The target is a DUF1573 domain-containing protein from the Flammeovirgaceae. The site we are looking at is made mostly of β-strands and nearby loops, and the binder is a nanobody of 126 residues.

Here is the target: MKIITKYILLFSLFLLTSLSHAQENEEDWQELSIQDGVEFVWMKTSSKISGNLNVVIKVKNTNPYKVFVAFEPTFICSEDKEENQPKEEIYLEADTEPSLHSFRVCTLENEPSVELKNLIIRKEN

And here is the starting nanobody: QVQLVESGGGLVQPGGSLRLSCAASGSDLDLFNMGWYRQAPGKQRELVAHIIDDRFIYYADSVKGRFTISRDNAKNTVYLQMNSLKPEDTAVYYCNEARRITIHGGGITVGGYASWGQGTQVTVSS

Modelled complex:
């Protein structure tokens, strides 16, 4: 009985670790925008070294055609503190993997939010 | 101010293995966006692998299935395990830390300030 309990605890710990990685890839995403068949989601991560924040924006083209996408991400770190980033411009094929856009923004703030300014989505050929 | 020091390069036979290390030090360490690049003589520096935090991993097609990027946050170190080495893997390998990165079909764009190591030589030869 103690050996079986030990295996159950070890197996449960391994499964929790695996589920956490999968859930972080799938369940940590927050919807940001859906426009013209292009889906924008984002998530935050914190540095395991400093506790500072990183934001990842995922952009997925669900159209059956190639698109050009341009946007200016703006990060609201706290109250009236904003951190703007240079414009992102990218071409997304119909059957390609989503793009990932990673930004080290906001220091020591706990609750960033994301806005997309000057969003352009254009069908290409 | 991030300083990066690569190590673990050397001479190895085809089919052999090496493990590269990239030790980071300095102030303002966050290490969100870490990568390995390589440059053969007379060629452009090319992407090998990138890791965002400990969650998102990207490999160049030429190394998929043979190379593995990983990180040890307690040691501020990023690794590149290189297996099944080929003569075309011969290059100086550089690690990098970037404040901004974009991963999209077939490529990576590094933006903002990026820190680079001095490089470590990998030579795959009979």
């Amino acid at each position: 009985m103690k050996i079986i309990t030990k295996y159950i605890l070890l197996f449960s710990l391994f499964l929790l670790t695996s589920l956490s990685h999968a859930q972080e890839n799938e369940e940590d995403w927050q919807e940001l925008s859906i426009q013209d068949g292009v889906e924008f989601v984002w998530m935050k991560t914190s540095s395991k070294i400093s506790g500072n924040l990183n934001v990842v924006i995922k952009v997925k083209n669900t159209n059956p055609y190639k698109v050009f996408v341009a946007f200016e991400p703006t990060f609201i770190c706290s109250e009236d503190k904003e951190e703007n980033q240079p414009k992102e411009e990218i071409y997304l094929e119909a059957d390609t993997e989503p793009s990932l856009h990673s930004f080290r923004v906001c220091t020591l703030e706990n609750e960033p939010s994301v806005e997309l300014k000057n969003l352009i989505i254009r069908k290409e050929n | 101010q991030v300083q990066l020091v690569e190590s673990g390069g050397g001479l190895v036979q085809p089919g052999g293995s090496l493990r590269l290390s990239c030790a980071a030090s300095g102030s303002d360490l966050d290490l969100f966006n870490m990568g390995w690049y390589r440059q053969a003589p007379g060629k452009q520096r090319e992407l090998v692998a990138h890791i965002i935090d400990d969650r998102f991993i990207y490999y160049a097609d030429s190394v998929k299935g043979r190379f593995t990027i990983s990180r040890d946050n307690a040691k501020n170190t990023v690794y590149l395990q290189m297996n099944s080495l080929k003569p075309e893997d011969t290059a100086v390998y550089y690690c990098n830390e970037a404040r901004r990165i974009t991963i999209h079909g077939g490529g990576i764009t590094v933006g903002g300030y990026a820190s680079w190591g001095q490089g470590t030589q990998v030579t795959v030869s009979s």

Residues are numbered sequentially along each chain, not by an antibody scheme. Every structure and outcome here is a model prediction, and experiments might show something different.

At the start, the nanobody's CDR3 lies along the target strand from L100 to R104, pairing backbone to backbone. In CDR1, F32 nestles among the target's S46, S47, N52, L53, N54 and R104. In CDR2, F56 rests against the target's W29, M43, V56 and L100. Each edit is made on the binder, and each variant is compared with the best design so far, which I call the parent sequence.

We begin in CDR3 with R99→S. The binder's arginine makes a backbone hydrogen bond with the target's R104, which brings their positive side chains close together. This edit is likely an improvement. Serine keeps the backbone bond, and the gain probably comes from relieving the repulsion. The variant becomes the parent sequence.

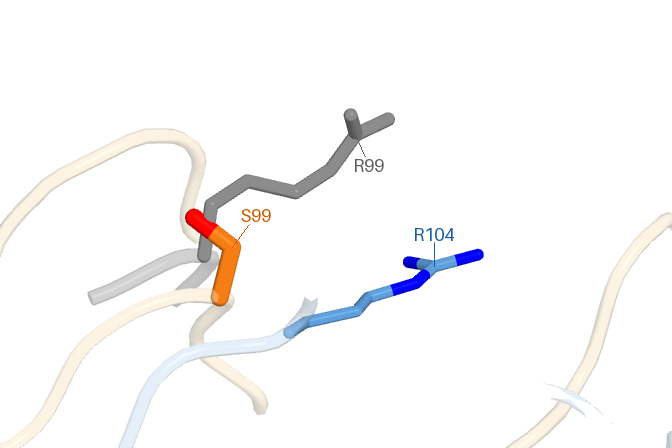
R99→S beside the target's R104, with the old side chain gray, the new one orange and the target blue. These views use one predicted model apiece and draw its polar contacts as dashes; the text counts only contacts that most of the models share.

Now take L29→R with D30→E in CDR1. L29 only grazes the target's S47, I49 and S50, while D30 bonds through its backbone to S47 and lies against the target's R104 in a salt bridge. Predicted recognition of the target is poorer than in the parent sequence. Glutamate touches the target's N52 instead, and the new arginine sits near R104. Trading attraction for repulsion is a plausible cause, though we cannot separate the edits. Both are dropped.

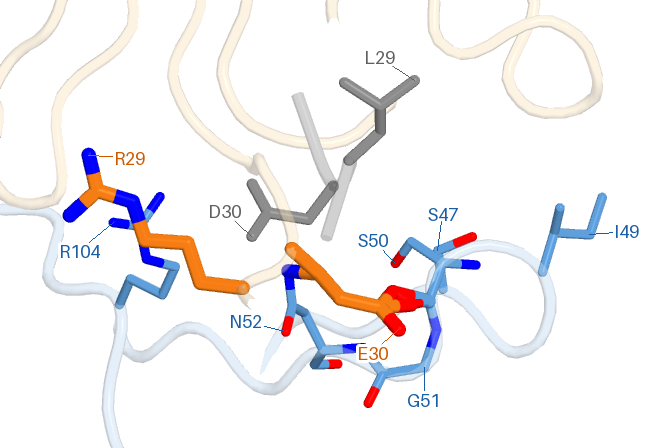
L29→R and D30→E near the target's S47, I49, S50, N52 and R104.

Next, D30→P is paired with D53→N. D30 has the contacts we just saw, and D53, in CDR2, hydrogen-bonds to the target's T45. In the model, the binder appears to bind about as tightly as before. Proline gives up the salt bridge and the S47 bond but still leans on the target's R104, and asparagine bonds to the target's N54. Gains and losses may cancel, and the parent sequence stays.

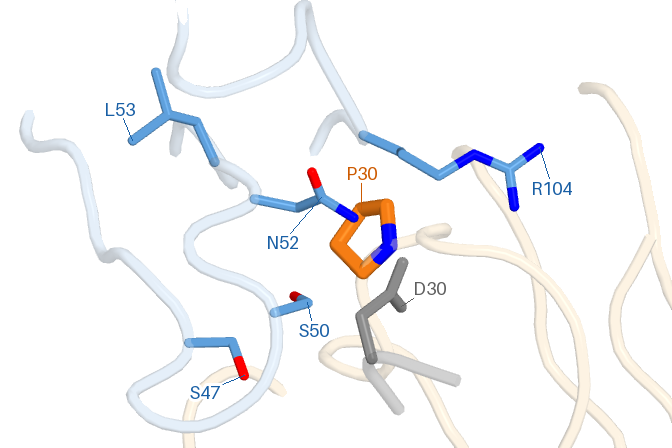
D30→P among the target's S47, S50, N52 and R104.

G105→P changes a CDR3 glycine that has no lasting contact with the target. The edit is likely a wash. Proline reaches the target's loop at T96 and E97, but that extra contact seems to add little, and it is not adopted here.

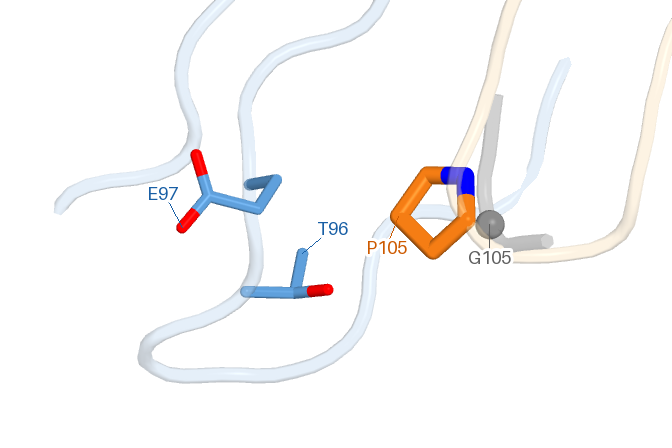
G105→P beside the target's T96 and E97.

Staying in CDR3, consider I101→P with H104→R. I101 pairs through its backbone with the target's S102, and H104 touches the target's I90. Recognition is predicted to be poorer than in the parent sequence. Proline retains a backbone bond, and arginine gains a salt bridge to the target's E88 and a bond to the backbone of E89. However, the binder's T102 loses its hydrogen bonds to the target's E88 and H101. Proline may distort the paired strand, or arginine may compete for E88. Neither is kept.

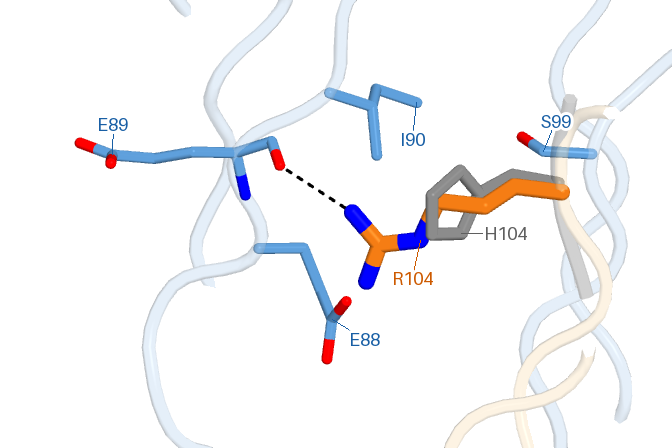
H104→R with the target's E88, E89, I90 and S99.

N33→S and T102→I both alter polar contacts. N33 hydrogen-bonds to the target's S102, and T102 to the target's E88 and H101. The modelled binder appears to hold the target less tightly. Serine makes no stable contact, and isoleucine touches the same neighbors as threonine but has no hydroxyl to offer them. The binder's F32 also slips away from the target's S46, S47 and N52. The lost hydrogen bonds probably matter, though we cannot divide the cost, and we leave both edits behind.

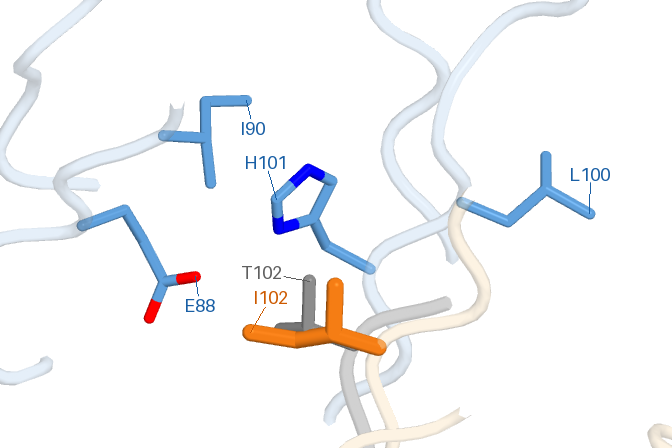
T102→I with the target's E88, I90, L100 and H101.

Then comes L31→K with I52→G. L31 rests on the target's I49, and I52 on the target's S102. This pair is likely a large setback. The model no longer places the binder with confidence, so there are no new contacts to read. Lysine may suit a hydrophobic neighbor poorly, or glycine may leave a gap and loosen CDR2. The pair is discarded.

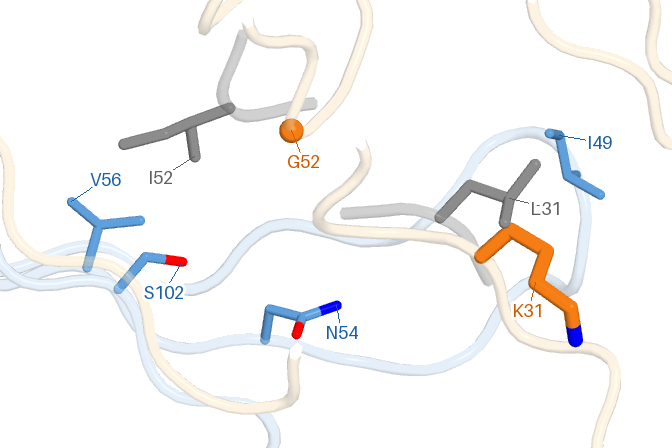
L31→K and I52→G with the target's I49, N54, V56 and S102.

D53→L replaces the aspartate that hydrogen-bonds to the target's T45. Predicted recognition is about equal to that of the parent sequence. Leucine lies against the same threonine, so nonpolar contact apparently can stand in for the hydrogen bond. The parent sequence is unchanged.

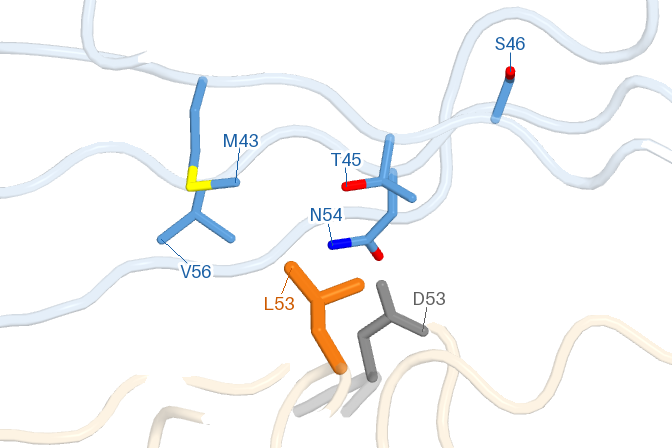
D53→L near the target's M43, T45, N54 and V56.

N33→D puts a charge on the residue that hydrogen-bonds to the target's S102. With this edit, the binder is predicted to bind less tightly. The bond survives, and the binder's A98 even adds a backbone bond to the target's R104, so the contacts do not explain the result. Perhaps a carboxylate is costly to shield from water here. We keep asparagine.

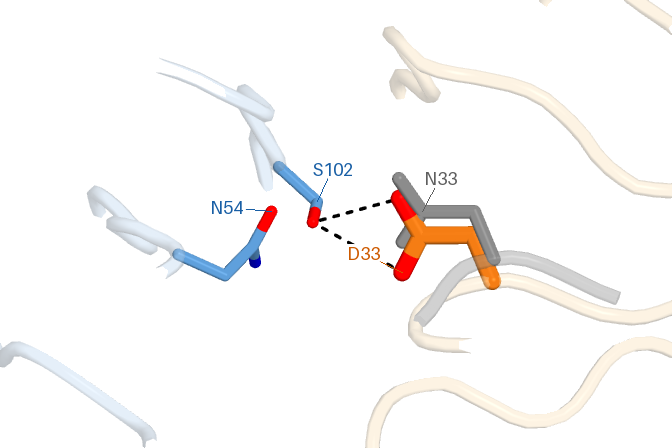
N33→D beside the target's N54 and S102.

Now we combine R55→Q with S99→K. R55 forms a salt bridge with the target's D28 and touches M43, while the binder's S99 pairs with the backbone of the target's R104. The combination is likely a setback. Glutamine loses the salt bridge and only skims the target's surface. Lysine keeps the backbone bond but returns a positive charge to the vicinity of R104. Either change could account for the result, and neither goes forward.

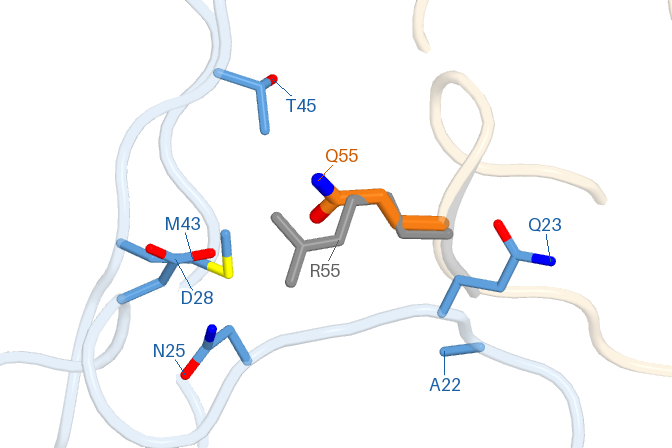
R55→Q near the target's A22, Q23, D28, M43 and T45.

D30→G removes the side chain that lies against the target's R104 in a salt bridge, at the position whose backbone bonds to S47. Computed recognition is poorer than in the parent sequence. Glycine makes just a backbone bond to R104. The proline variant also lacked the salt bridge yet held level, so lost side-chain contact or added flexibility may matter as well as charge. Aspartate stays.

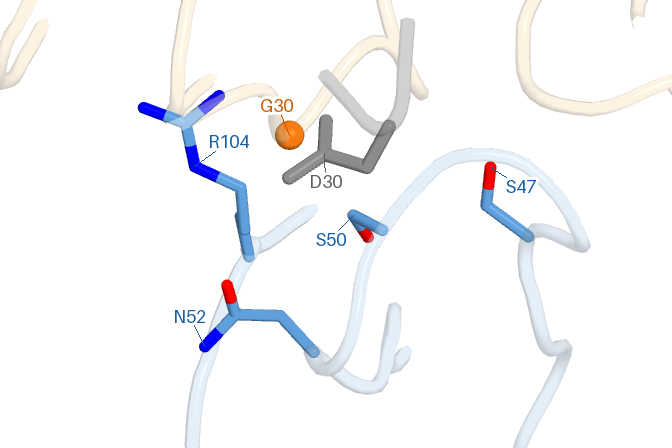
D30→G with the target's S47, S50, N52 and R104.

D53→L returns, this time with I101→V. D53 bonds to the target's T45, and I101 pairs with the backbone of the target's S102. In the model, the binder appears to bind more tightly. Leucine now touches both T45 and N54 on the target, valine preserves the strand pairing, and the binder's L29 gains a backbone bond to the target's S47. Since leucine alone made no clear difference, the gain seems to need valine, by itself or in combination. Valine suits β-strands and is smaller, which might let CDR3 settle better. This becomes the parent sequence.

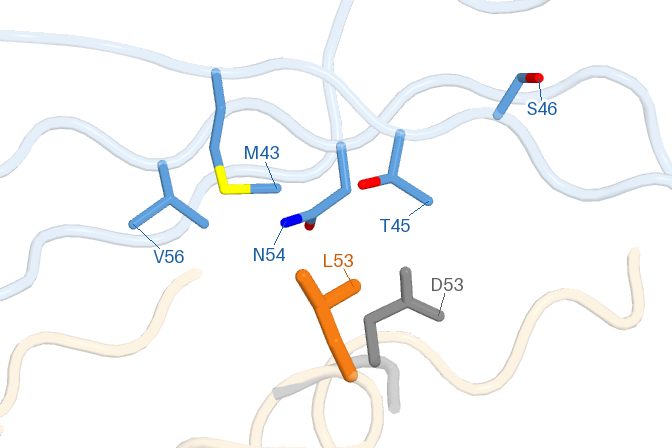
D53→L among the target's M43, T45, N54 and V56.

Next is H104→Y with G105→P. In this parent sequence, H104 just brushes the target's S99, and G105 has no persistent partner. The pair is likely an improvement. Tyrosine engages the target no more than histidine did, but proline now contacts the target's L92 as well as T96 and E97, and the binder's L29 comes to rest on the target's I49. Proline may fit better and stiffen the loop. It was neutral in an earlier background, though, so we cannot credit it alone. Both edits are carried forward.

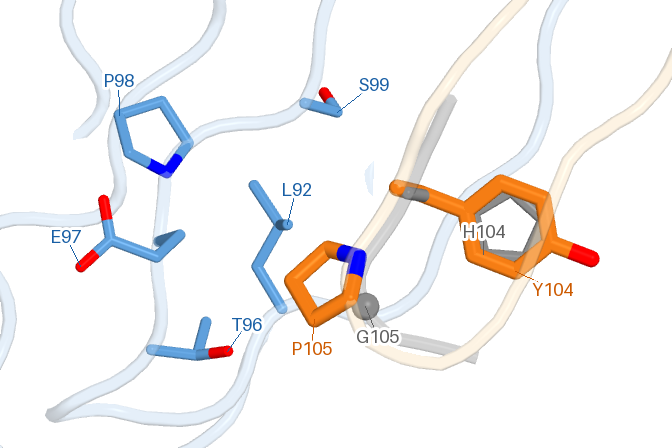
H104→Y and G105→P with the target's L92, T96, E97 and S99.

Consider L29→S with F56→Y. L29 bonds through its backbone to the target's S47 and touches I49, and F56 sits on the target's W29, M43, V56 and L100. Predicted recognition roughly matches that of the parent sequence. Serine makes little contact, and tyrosine keeps only W29 and L100. The binder's L53 takes up contact with the target's W29 and M43, which may compensate. The parent sequence stands.

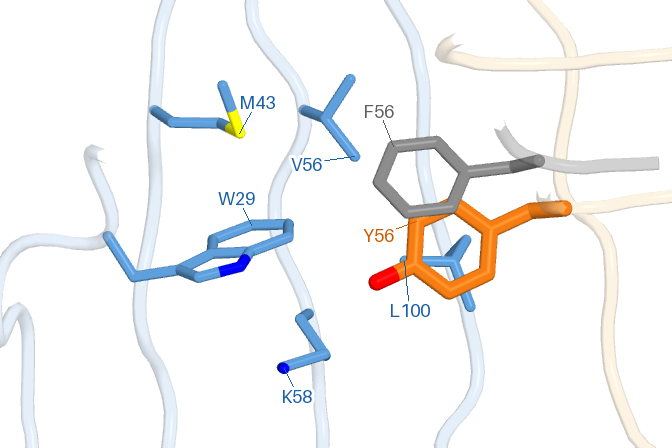
F56→Y with the target's W29, M43, V56 and L100.

L29→P changes that same leucine, with its contacts to the target's S47 and I49. The binder is expected to bind about as tightly as before. Proline has no steady partner, and the binder's D28 loses its bonds to the target's N52 and R104. Meanwhile, the binder's D30 bonds to S47 and its E97 forms a salt bridge with R104, perhaps making up the difference. We keep leucine.

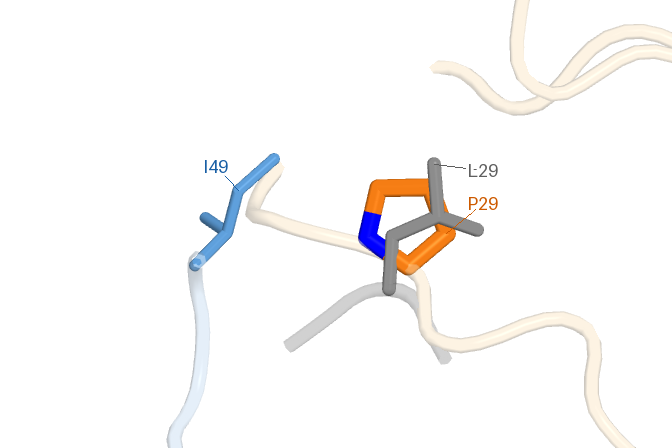
L29→P near the target's I49.

D28→Y replaces the binder's aspartate that hydrogen-bonds to the target's N52 and forms a salt bridge with R104. This is likely a wash. Tyrosine lies against the target's S50, and the binder's E97 again pairs with R104. That arginine seems able to switch acidic partners at little cost. The edit is not retained.

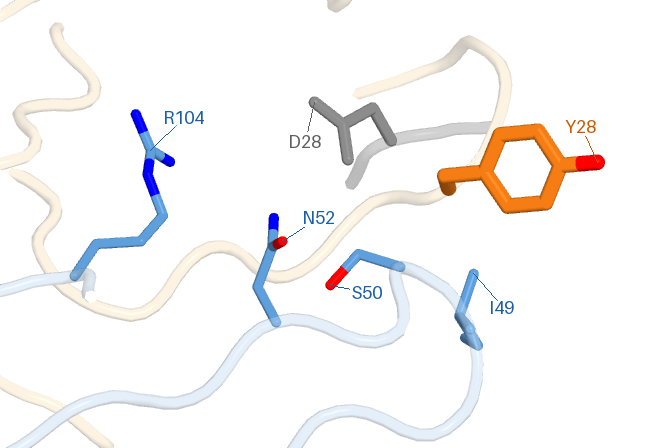
D28→Y with the target's I49, S50, N52 and R104.

Now take D28→E with S99→D. The binder's D28 engages the target's N52 and R104, and its S99 pairs with the backbone of R104. Modelled recognition is about equal to that of the parent sequence. Glutamate hardly reaches the target, while the new aspartate keeps the backbone bond and adds a salt bridge to R104. Elsewhere, the binder's F32 loses contact with R104, and its R100 loses a salt bridge to the target's E88. The changes may offset one another, and neither edit is adopted.

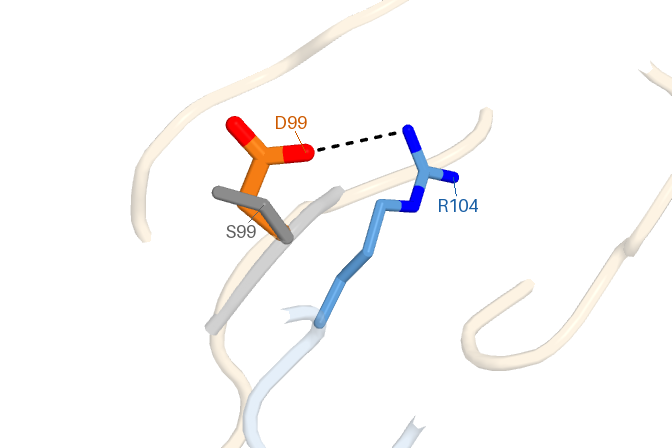
S99→D beside the target's R104.

The best design therefore carries R99→S, D53→L, I101→V, H104→Y and G105→P. It is predicted to be far better than the starting nanobody, and its interface is modelled with confidence.

Here is its sequence: QVQLVESGGGLVQPGGSLRLSCAASGSDLDLFNMGWYRQAPGKQRELVAHIILDRFIYYADSVKGRFTISRDNAKNTVYLQMNSLKPEDTAVYYCNEASRVTIYPGGITVGGYASWGQGTQVTVSS

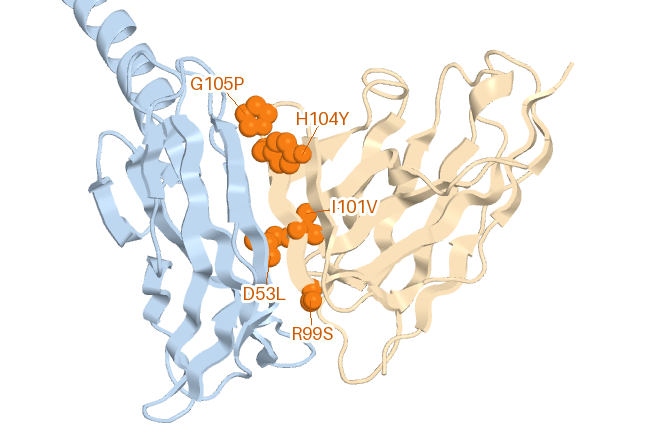
The final complex, with the target pale blue, the binder pale orange and the side chains that differ from the start as orange spheres.

So what does this target want? The predictions favor a CDR3 that pairs through binder positions 99, 101 and 103 with the backbone of the target's R104, S102 and L100. They favor a small, uncharged residue at 99, valine at 101 alongside leucine at 53, and tyrosine at 104 together with proline at 105, which meets the target's loop.

Around that strand, the favored binder keeps polar side chains that can hydrogen-bond, neutral N33 to the target's S102 and T102 to the target's E88 and H101. Its D30 pairs with the target's R104, its R55 with the target's D28, and its R100 with the target's E88. The aromatic rings at binder positions 32 and 56 supply broad contact, although F32 and R100 are never varied. Positions 28, 29 and 53 look more forgiving.

The predictions argue against positive charge near the target's R104, glycine at binder position 30 and aspartate at 33. They also disfavor giving up the hydrogen bonds at 33 and 102 together, and above all replacing the hydrophobic pair L31 and I52 with lysine and glycine.